# Side-chain changes in a minibinder for an IS30-like HTH protein

The target, a bacterial transposase IS30-like HTH domain-containing protein: MATYPSLVKKRMRTFYRSLNERDRRHYAAIEALKLGHGGIGYISQVLGCDQKTISREITELESDIEPSDPLRKKEEAVNA

The starting design, a 73-residue minibinder: MSEKERAERLAKNLFEILELQVEENAGDKEFIRNFLKNAKKIEKLLRRFSGDSDKFSKEWKKVIKKAKKILKQ

This is the structural model for those sequences.
């Protein structure tokens, strides 16, 4: 499994922290997909995010499911 | 900060990180294959960050070209 040097991991964390919650999930999924086996666990450790959140995001992306409302509260707000 | 400035900053930071990751793992062809295998999914997510800009597409193509070149070695 590939690993990154500390400088690269610091850049990843800084970028991650600059994102909103939705984009954080997307970014974590991108990073985990690139690593293959063990990637979810590694990225969770690097970024400090929940493995289940990463796994769910990847599954939704692989299913080519359009994000109708990833926050779920937006379906009603969008119509208002 | 304007939305244009935010999008440019995000794109710059993201592509710098992606290039560093490819370069740091250039000797690991399994990493590069996984990167290319998922390239379309990665691009879809990247476009959600910054929208659909020609600058974004040009930078993304450069990363992909570098990764493919590494596999040919």
């Amino acid at each position: 499994m590939a690993t990154y040097p500390s400088l690269v991991k610091k850049r990843m964390r800084t970028f991650y922290r600059s994102l909103n919650e939705r984009d954080r999930r997307h970014y974590a999924a991108i990073e985990a997909l690139k690593l293959g086996h063990g990637g979810i666990g590694y990225i969770s450790q690097v970024l400090g995010c929940d493995q289940k959140t990463i796994s769910r995001e990847i599954t939704e992306l692989e299913s080519d499911i359009e994000p109708s409302d990833p926050l779920r509260k937006k379906e009603e707000a969008v119509n208002a | 900060m304007s939305e244009k400035e935010r999008a440019e900053r995000l794109a710059k930071n993201l592509f710098e990180i992606l290039e560093l990751q490819v370069e740091e793992n250039a000797g690991d062809k399994e990493f590069i294959r996984n990167f290319l295998k998922n390239a379309k999914k990665i691009e879809k997510l990247l476009r959600r960050f910054s929208g659909d800009s020609d600058k974004f597409s040009k930078e993304w193509k450069k990363v992909i070209k570098k990764a493919k070149k590494i596999l040919k070695q």

Two binder helices meet the target. Helix 1 runs past the target's Leu19, Phe15, Met12 and Arg11 toward its N-terminal loop, with binder Gln21 hydrogen bonding to target Glu31 and Lys34. Helix 2 lies along the target's His26, Ile30 and Leu33 and reaches its Leu61 and Glu62. All structures and binding effects here come from computation rather than measurement.

## Along helix 1

The first variant is N13I+N25M, and the predicted verdict is an improved binder. Binder Ile13 keeps the asparagine's contact with target Phe15, while Met25 settles against target Thr3 and Tyr4, which Asn25 only grazes. Elsewhere, binder Arg6 gains a salt bridge to target Asp23, and binder Asn38 lets go of target Leu33. Both changes put nonpolar surface beside an aromatic ring, so either could be responsible. Both carry forward.

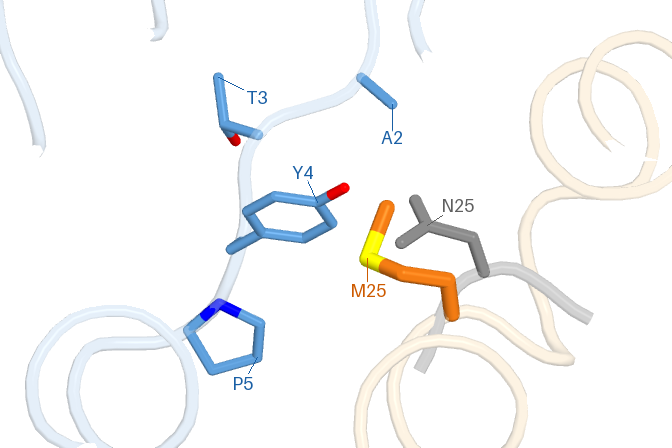
N25M beside target Ala2, Thr3, Tyr4 and Pro5, with the old side chain gray, the new one orange and target residues blue. Here and below, any dashes link polar atoms that lie close in one sampled model; some don't hold up in repeat predictions, and the text doesn't count them.

Following L10K, predicted affinity increases greatly over the best design so far. Binder Leu10 touches only target Leu19, whereas lysine lies along both Phe15 and Leu19 and takes over the Asp23 salt bridge from binder Arg6. Lysine probably suits this spot because its hydrocarbon stem can cover the nonpolar patch while its charged tip reaches the acid. The change stays.

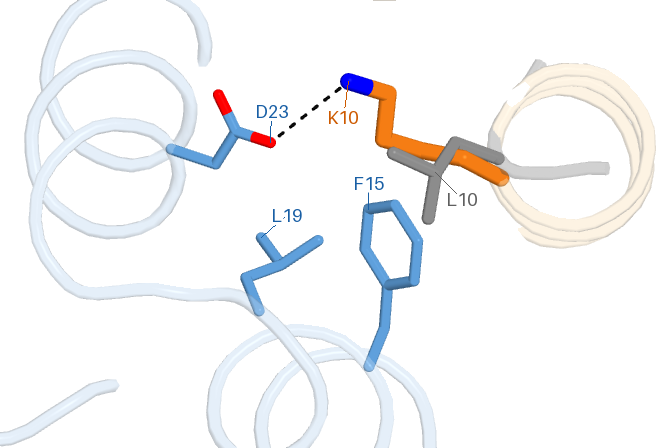
L10K with target Phe15, Leu19 and Asp23.

## Around target Phe15 and Tyr27

With F49I, affinity will probably stay put. Binder Phe49, on helix 2, spans target Phe15, Leu19, Asp23, His26, Tyr27 and Ile30. The smaller isoleucine keeps just Asp23, His26 and Tyr27, while binder Asn38 regains its hydrogen bond to the backbone of target Leu33. The ring's extra reach seems dispensable, but the variant is not adopted.

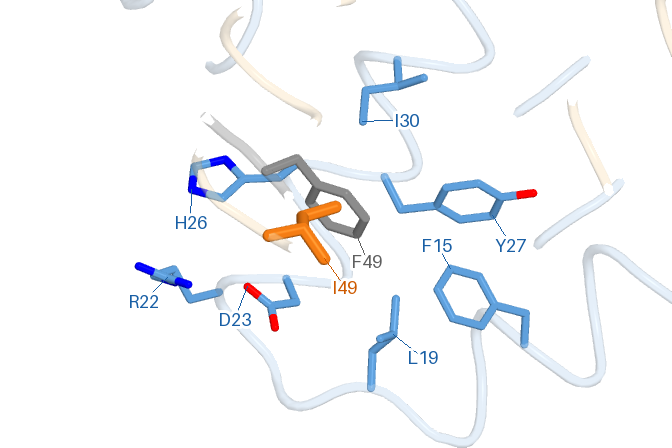
F49I among target Phe15, Leu19, Asp23, His26, Tyr27 and Ile30.

Built into the best design so far, M25Q+F49I roughly preserves modelled binding. Binder Gln25 gives up methionine's contact with target Tyr4, stays against Ala2 and hydrogen bonds to the Thr3 backbone. Binder Ile49 again covers less than phenylalanine. New polar contacts may offset the lost packing, and neither change is kept.

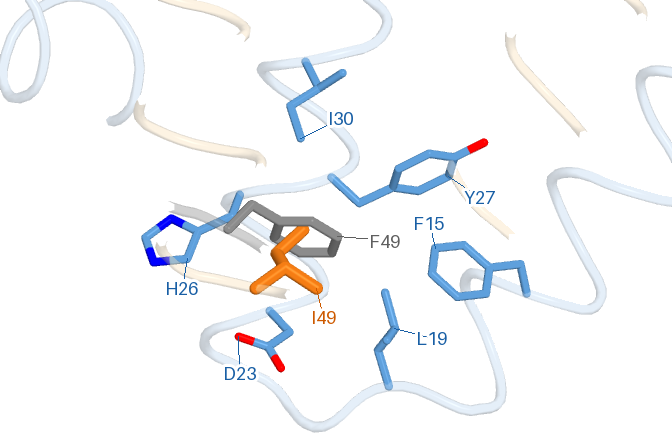
F49I, from M25Q+F49I, near target Asp23, His26, Tyr27 and Ile30.

For I13W+F35S, computed binding is diminished. Binder Trp13 spreads beyond target Phe15 to Thr14 and Ser18, but Ser35 hardly reaches target Lys34, where Phe35 rests. The salt bridges from binder Lys10 to target Asp23 and from binder Lys41 to target Glu62 also disappear. Added bulk at one position or the missing ring at the other could be to blame, and the pair is dropped.

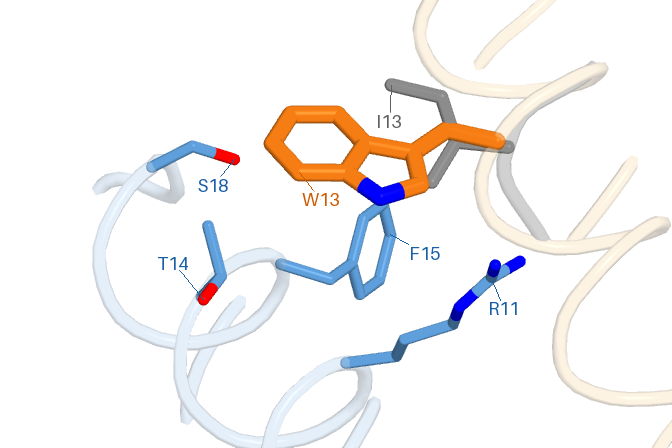
I13W with target Arg11, Thr14, Phe15 and Ser18.

The predicted verdict on E16S+F49I is an impaired binder. Binder Glu16 forms a salt bridge with target Arg11, which serine replaces with a hydrogen bond, while Ile49 makes the same contacts as before. Since F49I alone is about neutral, losing the negative charge opposite Arg11 is the likelier cause. The design keeps Glu16 and Phe49.

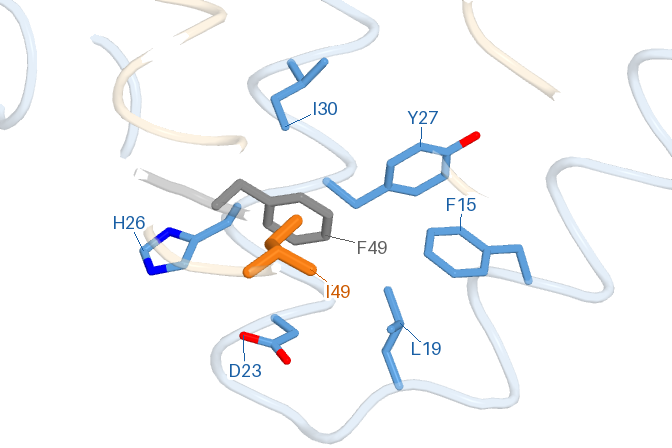
F49I, from E16S+F49I, near target Asp23, His26, Tyr27 and Ile30.

After L14I, expected affinity is maintained. Either isomer at binder position 14 sits against target Phe15 and Tyr27, so this aromatic patch apparently tolerates a shift in branching. With no clear gain, Leu14 stays.

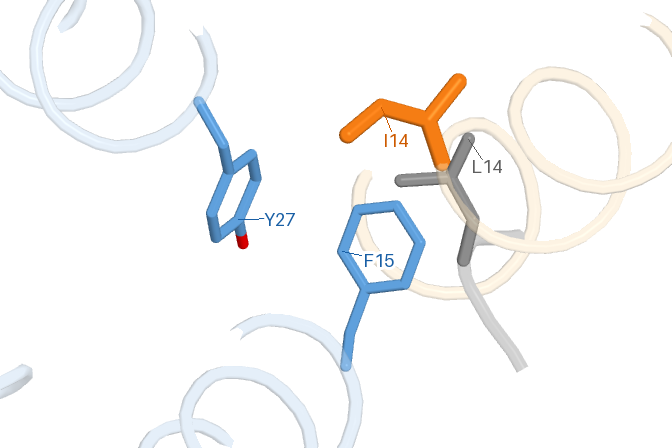
L14I beside target Phe15 and Tyr27.

With N38E+F49Y, affinity is predicted to fall sharply. Binder position 38 only skims target Leu33 as either asparagine or glutamate. Binder Tyr49 keeps target Phe15, Asp23 and His26 but loses Leu19, Tyr27 and Ile30. The hydroxyl may be hard to accommodate on this partly nonpolar surface, although the new charge at 38 cannot be ruled out. Both changes are discarded.

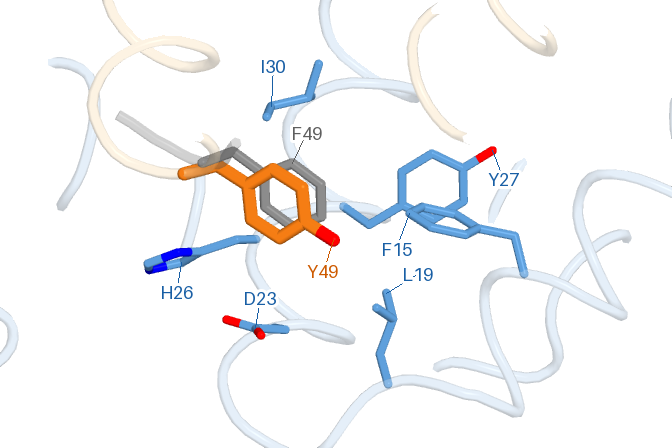
F49Y among target Phe15, Leu19, Asp23, His26, Tyr27 and Ile30.

## The target's N-terminal loop and its Ile30 to Lys34 stretch

Introducing E24M+L45M leaves modelled binding about where it is. Binder Met24 touches target Pro5 and Val8, just as glutamate does. Binder Met45 retains leucine's contact with target Ile30 and trades Leu61 for Leu33. Flexible methionine seems an adequate stand-in at both positions, but the best design so far is unchanged.

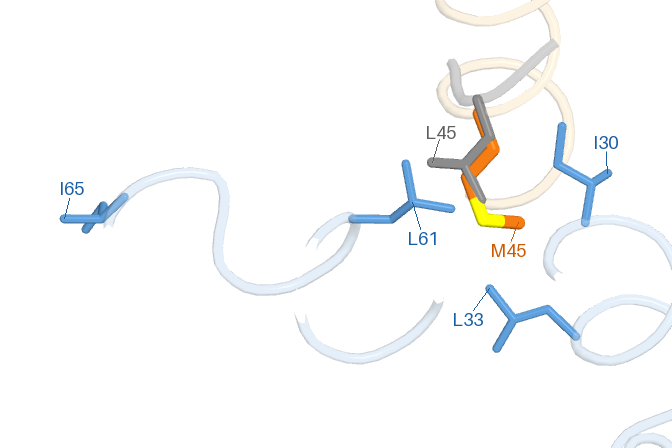
L45M with target Ile30, Leu33, Leu61 and Ile65.

In the L18M variant, predicted binding is weaker. Both side chains lie against target Lys34, and binder Asn38 even gains a hydrogen bond to the backbone of target Leu33, so the contacts do not explain the loss. Leu18 is retained.

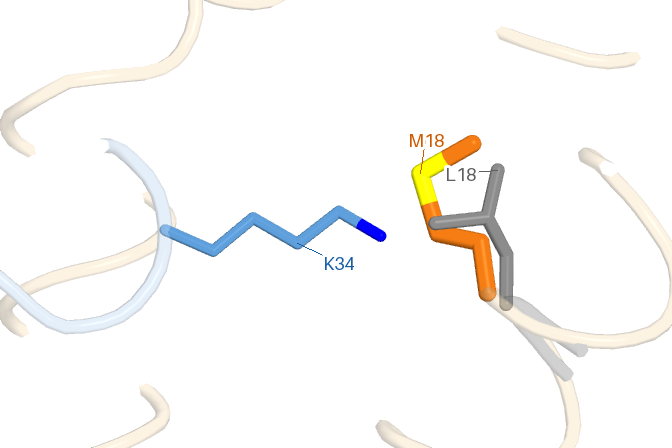
L18M beside target Lys34.

E24L+L45V comes out as a much poorer binder in the prediction. Binder Leu24 makes only glancing contact with target Pro5 and Val8, where glutamate sits snugly. Binder Val45 still reaches target Ile30 and Leu61 and adds His26, but valine is shorter than leucine and less favorable in a helix. Since methionines are tolerated at both positions, reach or shape may matter more than the charge at 24. The two effects cannot be separated, and neither change stays.

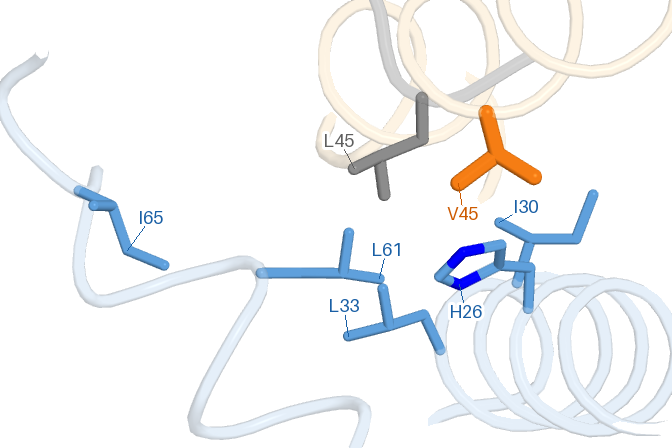
L45V with target His26, Ile30, Leu33, Leu61 and Ile65.

Following M25Q alone, computed affinity decreases. Binder Gln25 still touches target Ala2 and Tyr4, and a backbone hydrogen bond replaces methionine's packing against Thr3. That bond may not repay the cost of taking an amide out of water. The same change is about neutral alongside F49I, however, so any penalty seems to depend on context. Met25 stays.

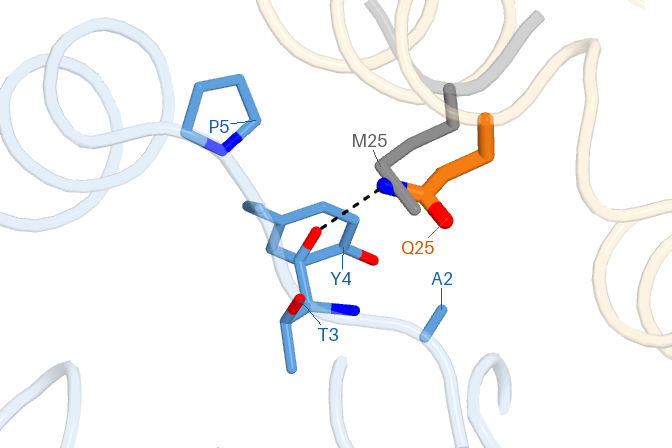
M25Q beside target Ala2, Thr3, Tyr4 and Pro5.

## The middle of the interface and its rims

With L46M+F49I, affinity is expected to increase. Binder Met46 contacts target Ile30 as leucine does, and Ile49 narrows its footprint to target Asp23, His26 and Tyr27. Binder Phe31 picks up target Lys34 and binder Asn38 engages target Leu33, but both also do so in the neutral M25Q+F49I variant. Because F49I alone makes little difference, Met46 appears to supply the gain, at least beside Ile49, perhaps through a better fit. Both changes carry forward.

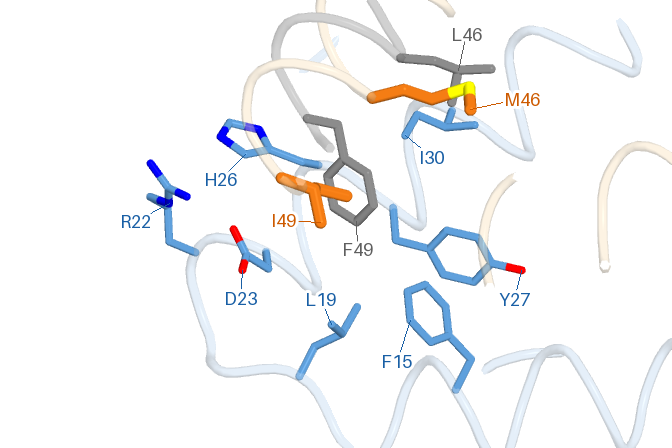
F49I and L46M with target Phe15, Asp23, His26, Tyr27 and Ile30.

Added to this new best design, I17K+M46F loosens predicted binding. Binder Ile17 nestles among target Arg11, Met12 and Phe15, whereas lysine merely brushes Met12 and Tyr27. Binder Gln21 also loses its hydrogen bond to target Glu31, though it gains one to Tyr4. Binder Phe46 keeps the contact with target Ile30. A positive charge in a greasy site near Arg11 is a plausible problem, but the larger ring at 46 may contribute. The pair is rejected.

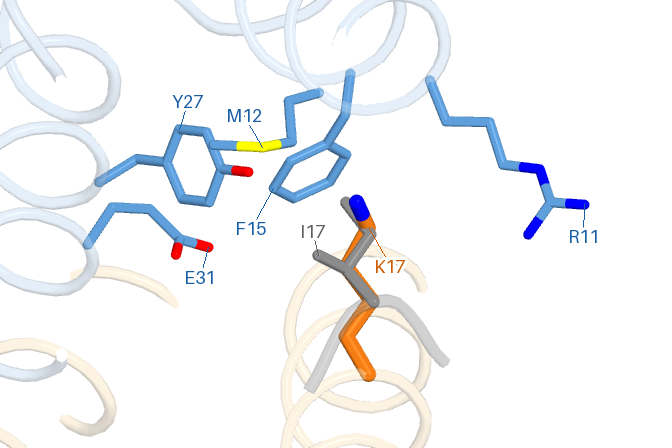
I17K among target Arg11, Met12, Phe15, Tyr27 and Glu31.

For I13Q, modelled binding is preserved. Glutamine leans on target Phe15 as isoleucine does, which suggests that binder position 13 does not need a strictly nonpolar side chain. The design keeps Ile13.

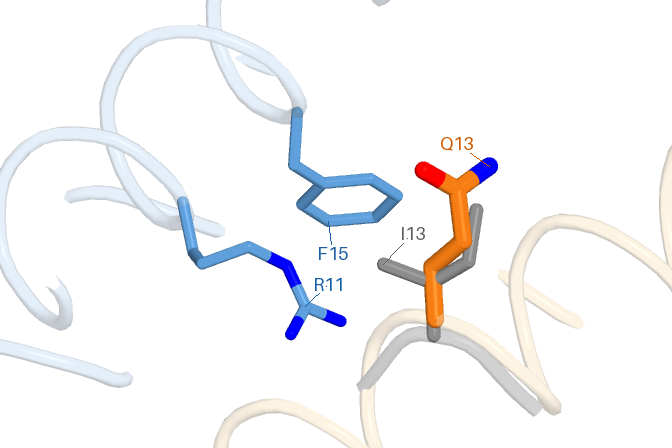
I13Q beside target Arg11 and Phe15.

The predicted verdict on R48K is an equivalent binder. Lysine stays against target His26 but lacks the arginine's salt bridge to target Asp64 and its backbone hydrogen bond to target Arg22. Those links apparently add little, possibly because water competes for them. Arg48 remains.

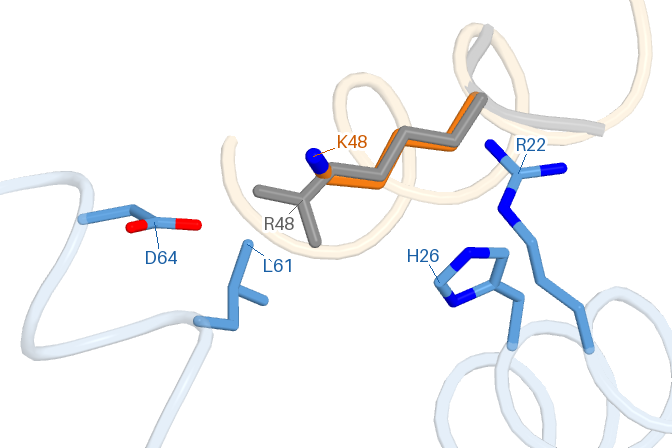
R48K with target Arg22, His26, Leu61 and Asp64.

## What this target wants from a binder

The best design overall carries L10K+N13I+N25M+L46M+F49I: MSEKERAERKAKILFEILELQVEEMAGDKEFIRNFLKNAKKIEKLMRRISGDSDKFSKEWKKVIKKAKKILKQ

It is predicted to bind far better than the starting design, and its interface is modelled with confidence.

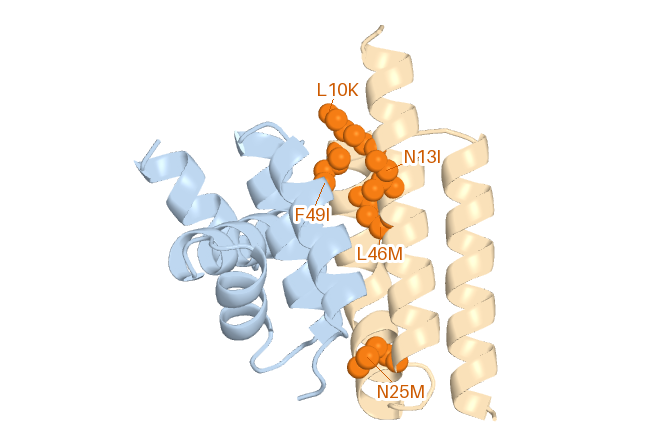
The whole final complex, with the target pale blue, the binder pale orange and side chains that differ from the start as orange spheres.

The predictions favor a nonpolar center flanked by matched charges. On binder helix 1, the clearest preference is Lys10, which covers target Phe15 and Leu19 while pairing with Asp23. They also favor an acid at 16 opposite target Arg11, aliphatic residues at 14 and 17 around target Phe15, leucine at 18 against target Lys34, and methionine at 25 on the target's N-terminal loop. Binder Gln21 supplies hydrogen bonds to target Glu31 and Lys34, though it is never varied.

On helix 2, the predictions favor leucine or methionine at 45 over target Ile30, and Met46 together with Ile49. There is room for lysine at 48, as there is for glutamine at 13 and isoleucine at 14 on helix 1.

They disfavor L18M, M25Q on its own and, most likely, removing the charge at 16. They also argue against I13W+F35S, I17K+M46F and especially N38E+F49Y and E24L+L45V, with each warning applying to the pair as a whole.